# Reading a minibinder's interface with a PIN family toxin

The starting design is a 93-residue helical minibinder. Its target is a putative PIN family toxin component of a toxin-antitoxin system from Candidatus Roizmanbacteria, possibly a single domain of it.

Target: MIKVVLDTNIIVSAIVFGGKPRDIIYLIQEGKVQAFVSSFILYELKEVLTKKFNFNDEKLSEVEDLINKNFVSVSPKDSLKMIKSYPIDNKILEVAVESKADYLITGDKKHILPLKKIRKTKIVLAEEFLLTIKKGRSL

Starting binder: QAARESSPLAKTLRRIQREQREDTKKRAESFLERAKKSPNPKKAVALARAKIKRAEALRKQLMKGSFGGLDPSEKLEAYMELLDDMDDDEALQ

The predicted pose of the binder on its target:
Amino acid sequence: MIKVVLDTNIIVSAIVFGGKPRDIIYLIQEGKVQAFVSSFILYELKEVLTKKFNFNDEKLSEVEDLINKNFVSVSPKDSLKMIKSYPIDNKILEVAVESKADYLITGDKKHILPLKKIRKTKIVLAEEFLLTIKKGRSL
Amino acid sequence: QAARESSPLAKTLRRIQREQREDTKKRAESFLERAKKSPNPKKAVALARAKIKRAEALRKQLMKGSFGGLDPSEKLEAYMELLDDMDDDEALQ
């Protein structure tokens, strides 16, 4: 089963706006893709939804339930220092390494996408991931 | 795909998205009303309307999920910054 990590902004986009990020959530819920999360990603997600989007406790609980039901939680053991200009983004890379994800899905063209990969993990846009999965189904 | 759209997950996500759009409308309306009461209403109203218009354009792009060369994280961050401005009277200067 294909293993993925979604950065926080991809999850926010899926929940608030929909589009290609939401299609990935459907694949996860359908059991076609295995997604991983950390307490850091969940914390950051709840902070953004509360502070930027005014989610109340009921909506936050619904989102947390969605994540807990559909994502596998990991606790990264090792710290990474791959991204010096914005060290907090290393937290996302740590999840990908710990979970041995096949893909890290992100929209961050400044810090994360330029890495192209970390160990075995390919770093891609949501649209690129969906195109790859559609073509790869025949392999 | 029709089954996916009728799922409990899809219904929950559509409800959350609808409620978020309604909340954003209320924030924009409050922002515009405060602009009308500012010391320089003509300037503040023009600025508020420009920010609201830009936020709506970004929302439509984010809903489509189109990434035609633009940084999707930069779009989301720009959108969130505009939402912060709608809650902050200093953005009306």

The binder's second helix lies across the target from Tyr26 to Phe53. Its third and fourth helices gather around the target's Phe17, and the fourth also reaches the target's Gly107 loop and Lys52.

Nothing here was measured at the bench: structures and binding outcomes alike are computed. Each round edits the binder and compares it with the reference, the best design so far.

## Round 1

Problem: With glutamate in place of Arg4, phenylalanine in place of Leu62 and glutamate in place of Met80, is the binder at least as good as the reference?

Solution: No, it is predicted to fall short. Position 4 trades a salt bridge with the target's Glu30 for likely repulsion, and Glu80 loses methionine's contact with the target's Phe53. Either could hurt.

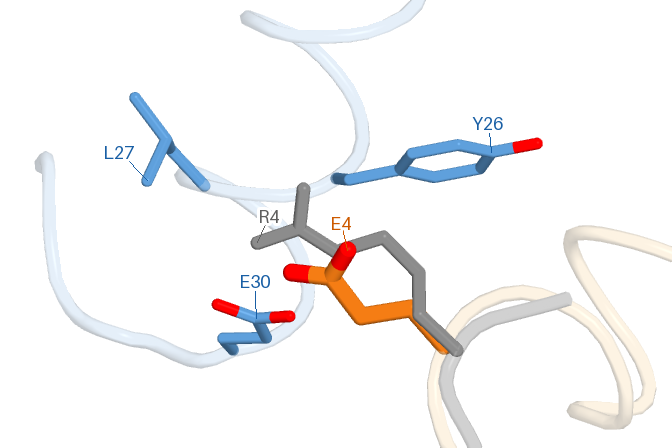
Glutamate in place of Arg4 near target Tyr26 and Glu30, with the old side chain gray, the new one orange and target residues blue. Each close-up shows one of several predicted models, with close polar atoms joined by dashes; the description keeps to bonds found in a majority of the models.

## Round 2

Problem: Which is predicted to bind more tightly, the reference or a variant with phenylalanine in place of Leu62, aspartate in place of Ser73 and glutamine in place of Met80?

Solution: Neither; they are predicted to be equivalent. Asp73 gains a hydrogen bond to the target's Asn9 but sits near its acidic Asp7 and Asp108. Phe62 and Gln80 keep their predecessors' partners.

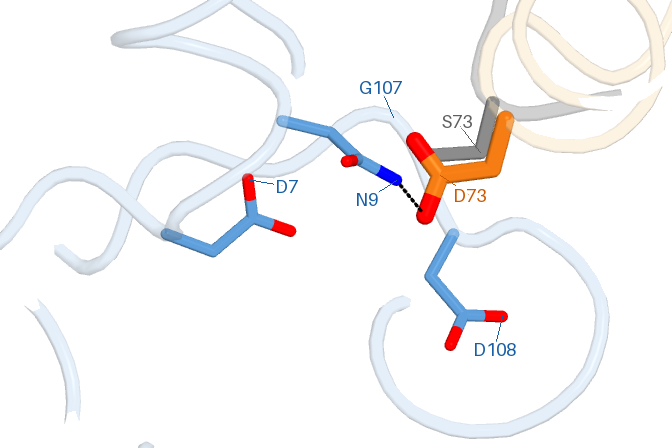
Aspartate in place of Ser73, with target Asp7, Asn9, Gly107 and Asp108.

## Round 3

Problem: Are tyrosine in place of Arg59 and isoleucine in place of Leu76 expected to make the binder stick better?

Solution: No, predicted binding stays roughly where it was. Tyr59 rests against the target's Phe17, as arginine did. Ile76 keeps the target's Asn9 but loses Val12 and Phe17, apparently at little net cost.

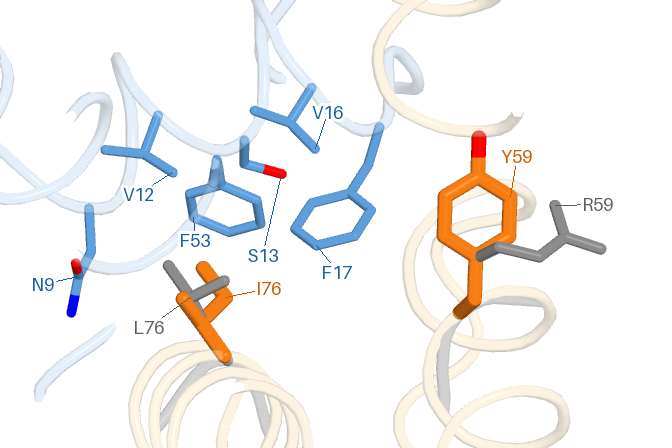
Tyrosine in place of Arg59 and isoleucine in place of Leu76, with target Asn9, Val12 and Phe17.

## Round 4

Problem: What happens with proline in place of Glu19 and tryptophan in place of Asp23?

Solution: Predicted binding deteriorates. Trp23 spreads over the target's Lys52, Phe53 and Asn54, but the hydrogen bond to Asn54 goes. Pro19 gives up a salt bridge with the target's Lys59 and, lacking a backbone NH, may strain the second helix.

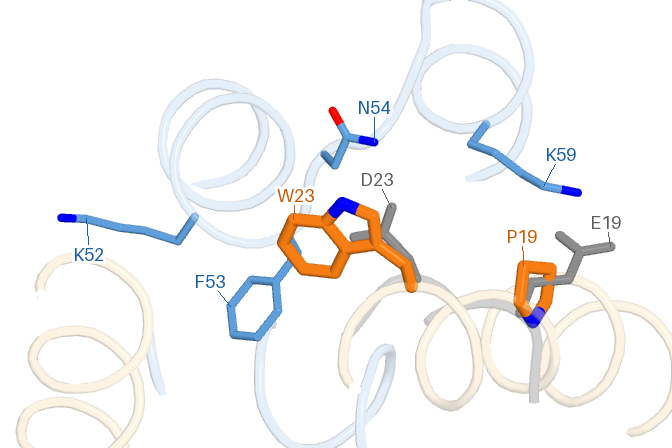
Proline in place of Glu19 and tryptophan in place of Asp23, with target Lys52, Phe53, Asn54 and Lys59.

## Round 5

Problem: Would tyrosine in place of Phe67, with lysines in place of Tyr79 and Leu83, be an upgrade?

Solution: No, a large predicted downgrade. The pose shifts, and loop residue Tyr67 reaches the target's Asn9, Gly107 and Asp108. The lysines abandon the target's Phe53, and position 79 also leaves Phe17. Charged side chains probably suit these aromatic rings poorly.

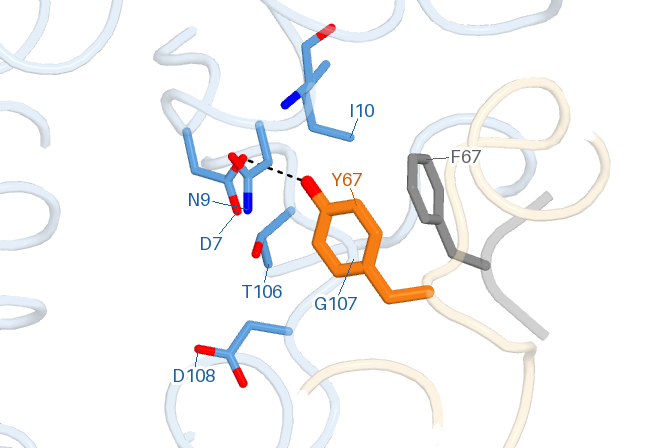
Tyrosine in place of Phe67 near target Asn9, Gly107 and Asp108, with the old binder laid onto the new pose.

## Round 6

Problem: Do serine in place of Asp71 and aspartate in place of Ser73 push predicted affinity up or down?

Solution: Up, by prediction, and this becomes the reference. Asp73 again hydrogen-bonds to the target's Asn9. Ser71 loses a hydrogen bond to the backbone of the target's Lys109 but removes a negative charge near its Asp108. That relief may explain the contrast with round 2, though the accompanying edits differ.

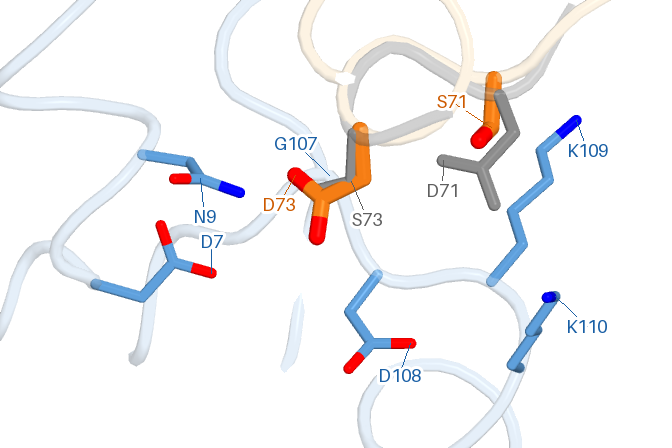
Serine in place of Asp71 and aspartate in place of Ser73, with target Asn9, Asp108 and Lys109.

## Round 7

Problem: Does a variant with phenylalanine in place of Arg27, tyrosine in place of Phe67 and isoleucine in place of Leu83 at least match the reference?

Solution: No, it is predicted to fall far short. Phenylalanine cannot make arginine's hydrogen bond to the backbone of the target's Lys52. Position 67 leaves the target's Glu127 and position 83 its Phe53, so the blame cannot be assigned.

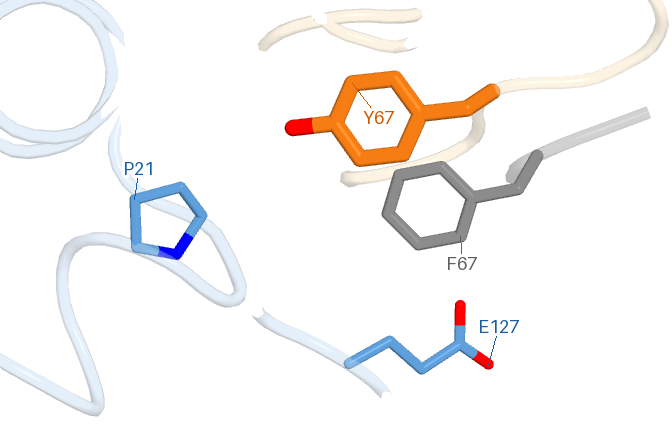
Tyrosine in place of Phe67, with target Pro21 and Glu127.

## Round 8

Problem: Which is expected to hold the target better, the reference or a variant with methionine in place of Leu76 and asparagine in place of Asp84?

Solution: They look equivalent in the prediction. Flexible Met76 keeps the target's Val12 and Phe17 and exchanges Asn9 for Ser13. Neutral Asn84 loses the salt bridge with the target's Lys52, which may therefore be dispensable.

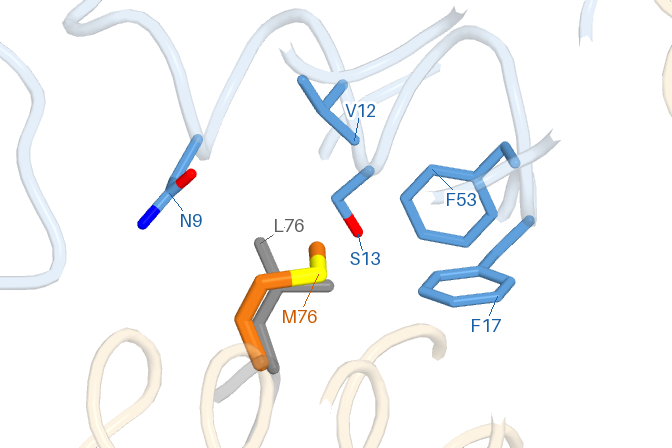
Methionine in place of Leu76, with target Asn9, Val12, Ser13 and Phe17.

## Round 9

Problem: Do asparagine in place of Gln20 and arginine in place of Lys64 improve the binder's modelled grip?

Solution: No, predicted binding hardly moves. The shorter Asn20 only grazes the target's Val16 and Phe53, where glutamine made proper contact. Position 64 is marginal before and detached after.

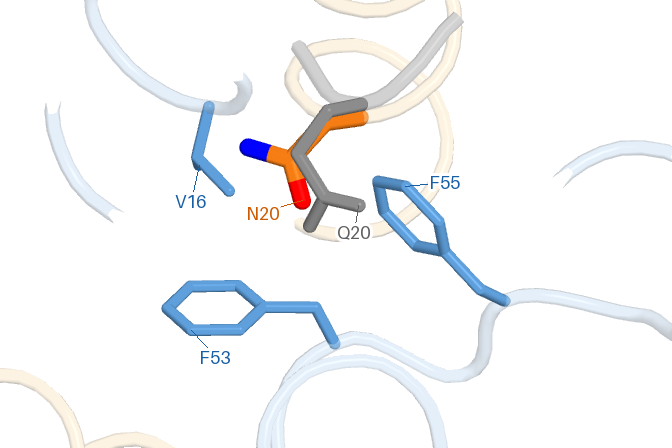
Asparagine in place of Gln20, with target Val16, Phe53 and Phe55.

## Round 10

Problem: What follows from tyrosine in place of Leu9, aspartate in place of Arg15 and arginine in place of Pro72?

Solution: Binding is predicted to weaken. Tyr9 adds a hydrogen bond to the target's Asn70, but Asp15 loses the salt bridge to its Glu62. Arg72 leaves the target's Gly107 and Leu125 for Pro21 and a salt bridge with Glu127. The gains seem not to cover the losses.

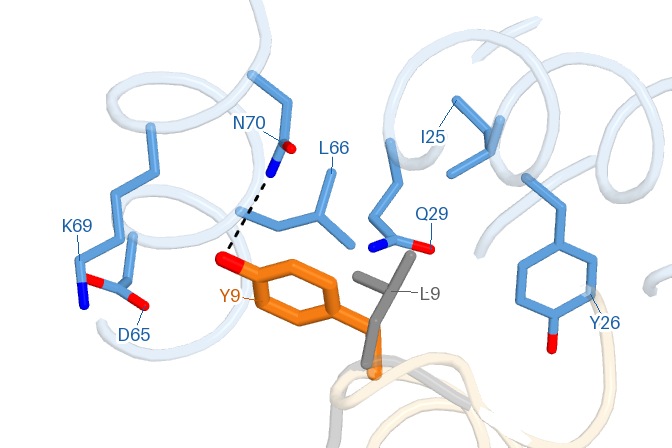
Tyrosine in place of Leu9, with target Gln29, Leu66 and Asn70.

## Round 11

Problem: Suppose we put arginine in place of Lys11, threonine in place of Gln20 and valine in place of Lys75. Is that an upgrade?

Solution: Yes, a predicted upgrade, and the new reference. Thr20 keeps the target's Phe53 and exchanges Val16 for Phe55; its methyl group plausibly suits these rings. Positions 11 and 75 have no lasting target contact before or after, though they could act indirectly.

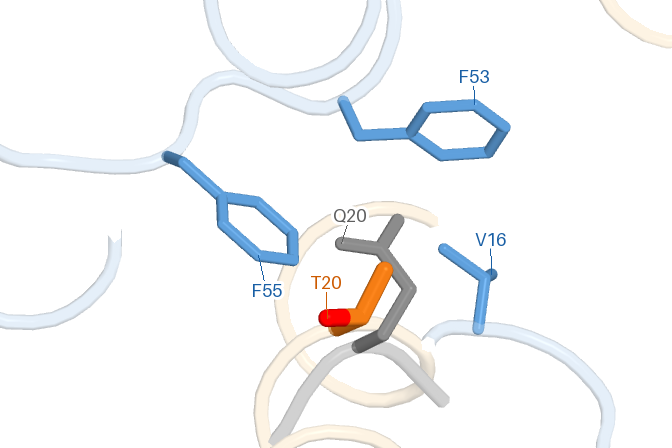
Threonine in place of Gln20, with target Val16, Phe53 and Phe55.

## Round 12

Problem: Which way does computed affinity move with phenylalanine in place of Leu62 and leucine in place of Ser71?

Solution: Down, in the prediction. Position 62 stays on the target's Phe17. Leu71 adds the target's Leu125, but the binder's Pro72 comes off the target's Gly107. Extra bulk may unseat the start of the fourth helix.

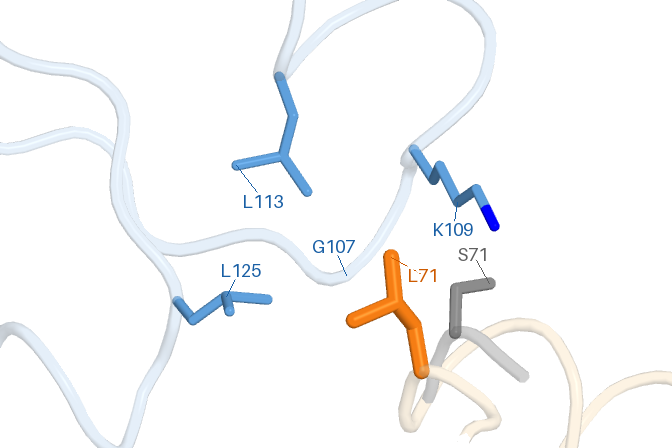
Leucine in place of Ser71, with target Gly107, Lys109 and Leu125.

## Round 13

Problem: With isoleucine in place of Leu13, glutamate in place of Leu62 and valine in place of Ser71, does the binder keep up with the reference?

Solution: No, it is predicted to lag. Ile13 loses the target's Ile15, and Glu62 brings a charge against its Phe17. Val71 moves from the target's Lys109 to Pro21, while the binder's Pro72 loses both its partners, echoing round 12.

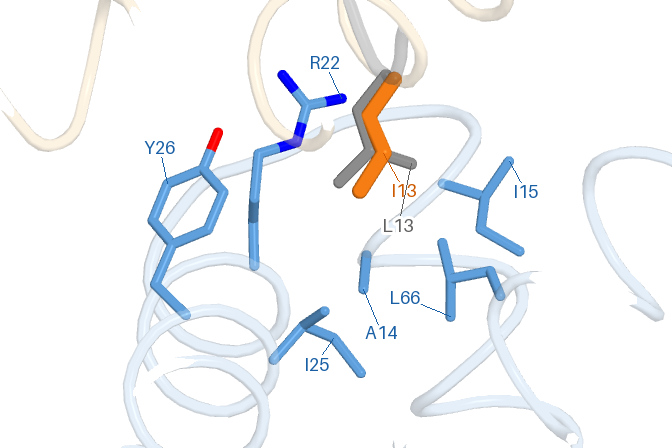
Isoleucine in place of Leu13, with target Ile15, Arg22 and Leu66.

## Round 14

Problem: Which is predicted to bind more tightly, the reference or a variant with isoleucine in place of Thr20, glutamine in place of Asp73 and arginine in place of Tyr79?

Solution: The reference, by a wide predicted margin. Gln73 loses the hydrogen bonds to the target's Asn9, Gly107 and Asp108. Ile20 and Arg79 both leave the target's Phe53, so two parts of the interface suffer at once.

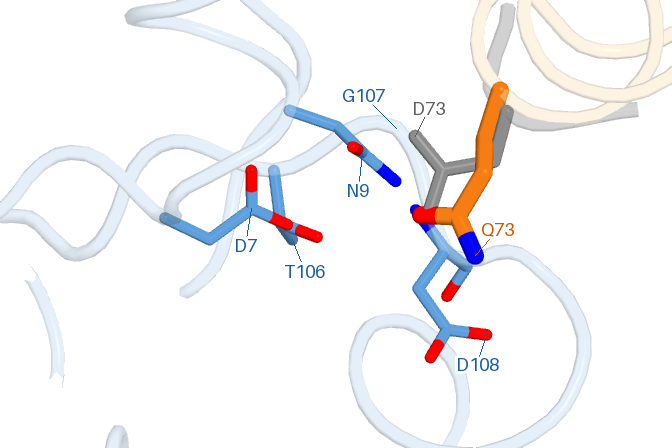
Glutamine in place of Asp73, with target Asn9, Gly107 and Asp108.

## Round 15

Problem: Are tyrosine in place of Arg27 and arginine in place of Leu76 expected to help the binder stick?

Solution: No, predicted binding is much worse. Position 27 again loses its hydrogen bond to the backbone of the target's Lys52. Arg76 still touches the target's Asn9, but the binder's Asp73 no longer does, perhaps displaced by its long, charged neighbor.

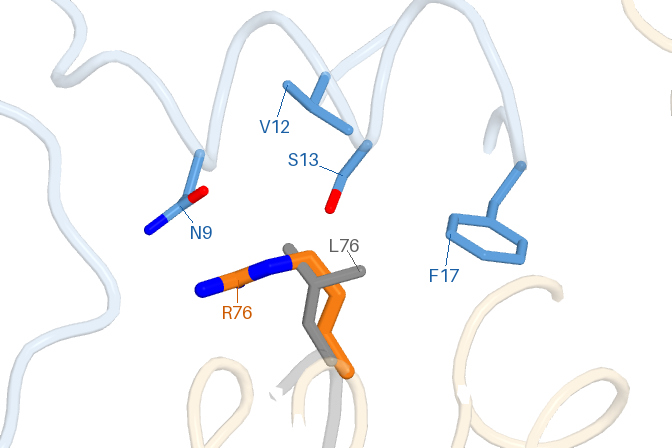
Arginine in place of Leu76, with target Asn9, Val12, Ser13 and Phe17.

## Round 16

Problem: What happens when the binder carries asparagine in place of Arg4 and methionine in place of Leu13?

Solution: Binding is expected to stay level. Asn4 replaces the salt bridge to the target's Glu30 with a hydrogen bond. Met13 keeps leucine's partners and adds the target's Ala14 and Ile25, without a net gain.

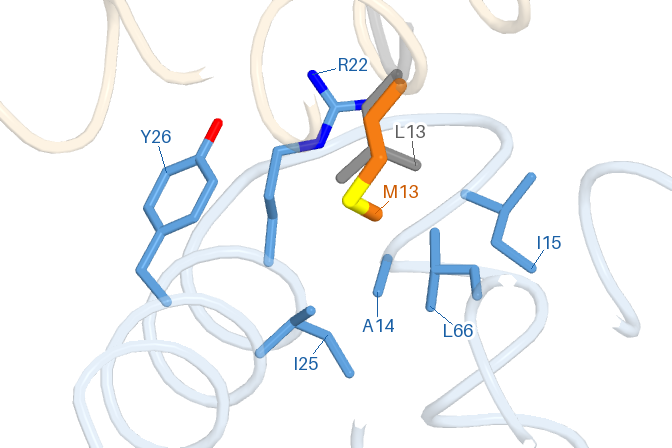
Methionine in place of Leu13, with target Ala14, Ile15, Arg22, Ile25 and Leu66.

## Round 17

Problem: Would proline in place of Glu19 and serine in place of Leu76 be a step up?

Solution: No, a steep predicted step down. The complex cannot be placed reliably, so contacts offer no explanation. Proline may disturb the second helix, and serine removes hydrophobic bulk beside the target's Asn9.

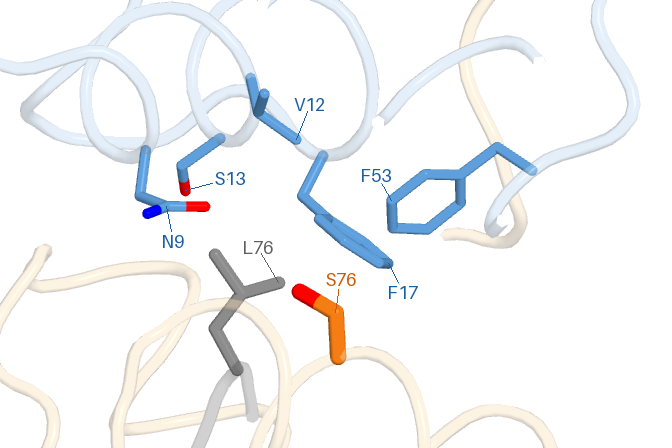
Serine in place of Leu76, with target Asn9, Val12, Ser13 and Phe17.

## Round 18

Problem: Do valine in place of Pro72 and tryptophan in place of Asp84 raise or lower computed affinity?

Solution: They are predicted to lower it. Val72 loses proline's fit against the target's Gly107 and Leu125, and the binder's Asp73 drops its hydrogen bonds to the target's Asn9 and Gly107. Trp84 forfeits the salt bridge with the target's Lys52, though round 8 suggests that matters less.

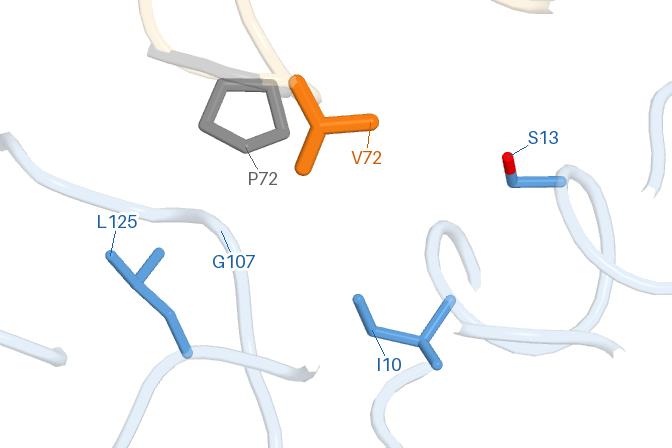
Valine in place of Pro72, with target Ile10, Ser13, Gly107 and Leu125.

## Round 19

Problem: Does a variant with tyrosine in place of Ile16, arginine in place of Asp73 and tyrosine in place of Asp84 hold its own against the reference?

Solution: No, it is predicted to trail badly. Tyr16 keeps the target's Phe55 and adds contacts, including a hydrogen bond to its Glu62. Arg73 forms salt bridges with the target's Asp89 and Asp108 but loses Asn9, and Tyr84 leaves the target's Lys52. Matching charges evidently does not guarantee a better design.

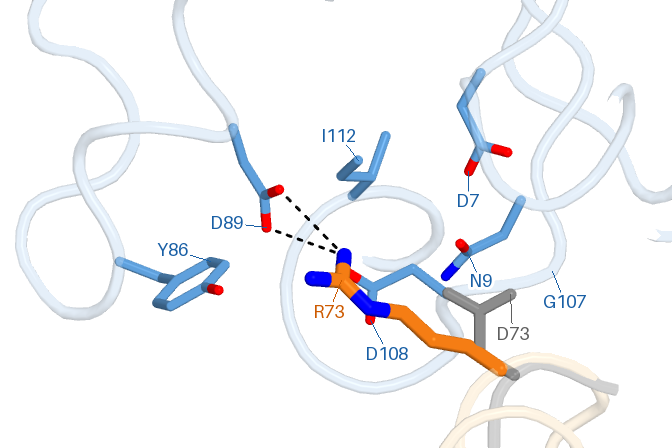
Arginine in place of Asp73, with target Asn9, Asp89, Gly107 and Asp108.

## What this target wants

The best design comes from round 11 and carries Arg11, Thr20, Ser71, Asp73 and Val75. It is predicted to bind far better than the start, with a confidently modelled interface.

Final binder: QAARESSPLARTLRRIQRETREDTKKRAESFLERAKKSPNPKKAVALARAKIKRAEALRKQLMKGSFGGLSPDEVLEAYMELLDDMDDDEALQ

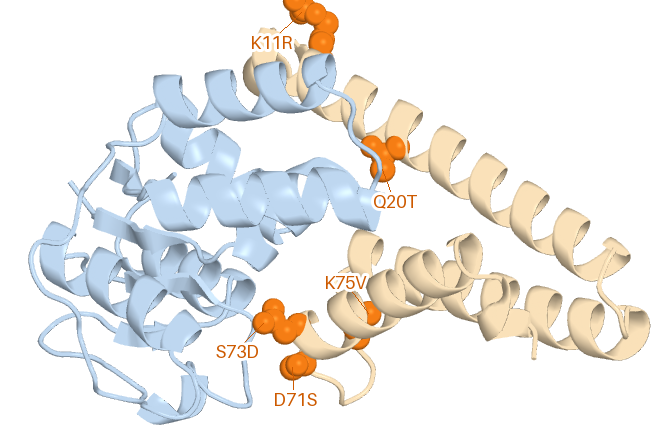
The final complex, with the target pale blue, the binder pale orange and side chains that differ from the start as orange spheres.

Every edit came in company, so single-position lessons are inferences. At the target's Asn9 and Gly107 loop, the predictions favor a compact binder trio: small polar Ser71, rigid Pro72 and hydrogen-bonding Asp73. Over the target's Phe17, Phe53 and Phe55, they favor uncharged packing from Ile16, Thr20, Leu62, Tyr79, Met80 and Leu83. Binder positions 13 and 76 suit hydrophobic side chains such as leucine or methionine.

Around that core, they favor keeping the binder's Arg27 for the backbone of the target's Lys52, and Arg15 and Glu19 for their salt bridges. The binder's Arg4 and Asp84 appear replaceable by asparagine.

The predictions count against proline at binder position 19, aromatics at 27, larger hydrophobic residues at 71, long side chains at 73, and positive charges at 76, 79 or 83.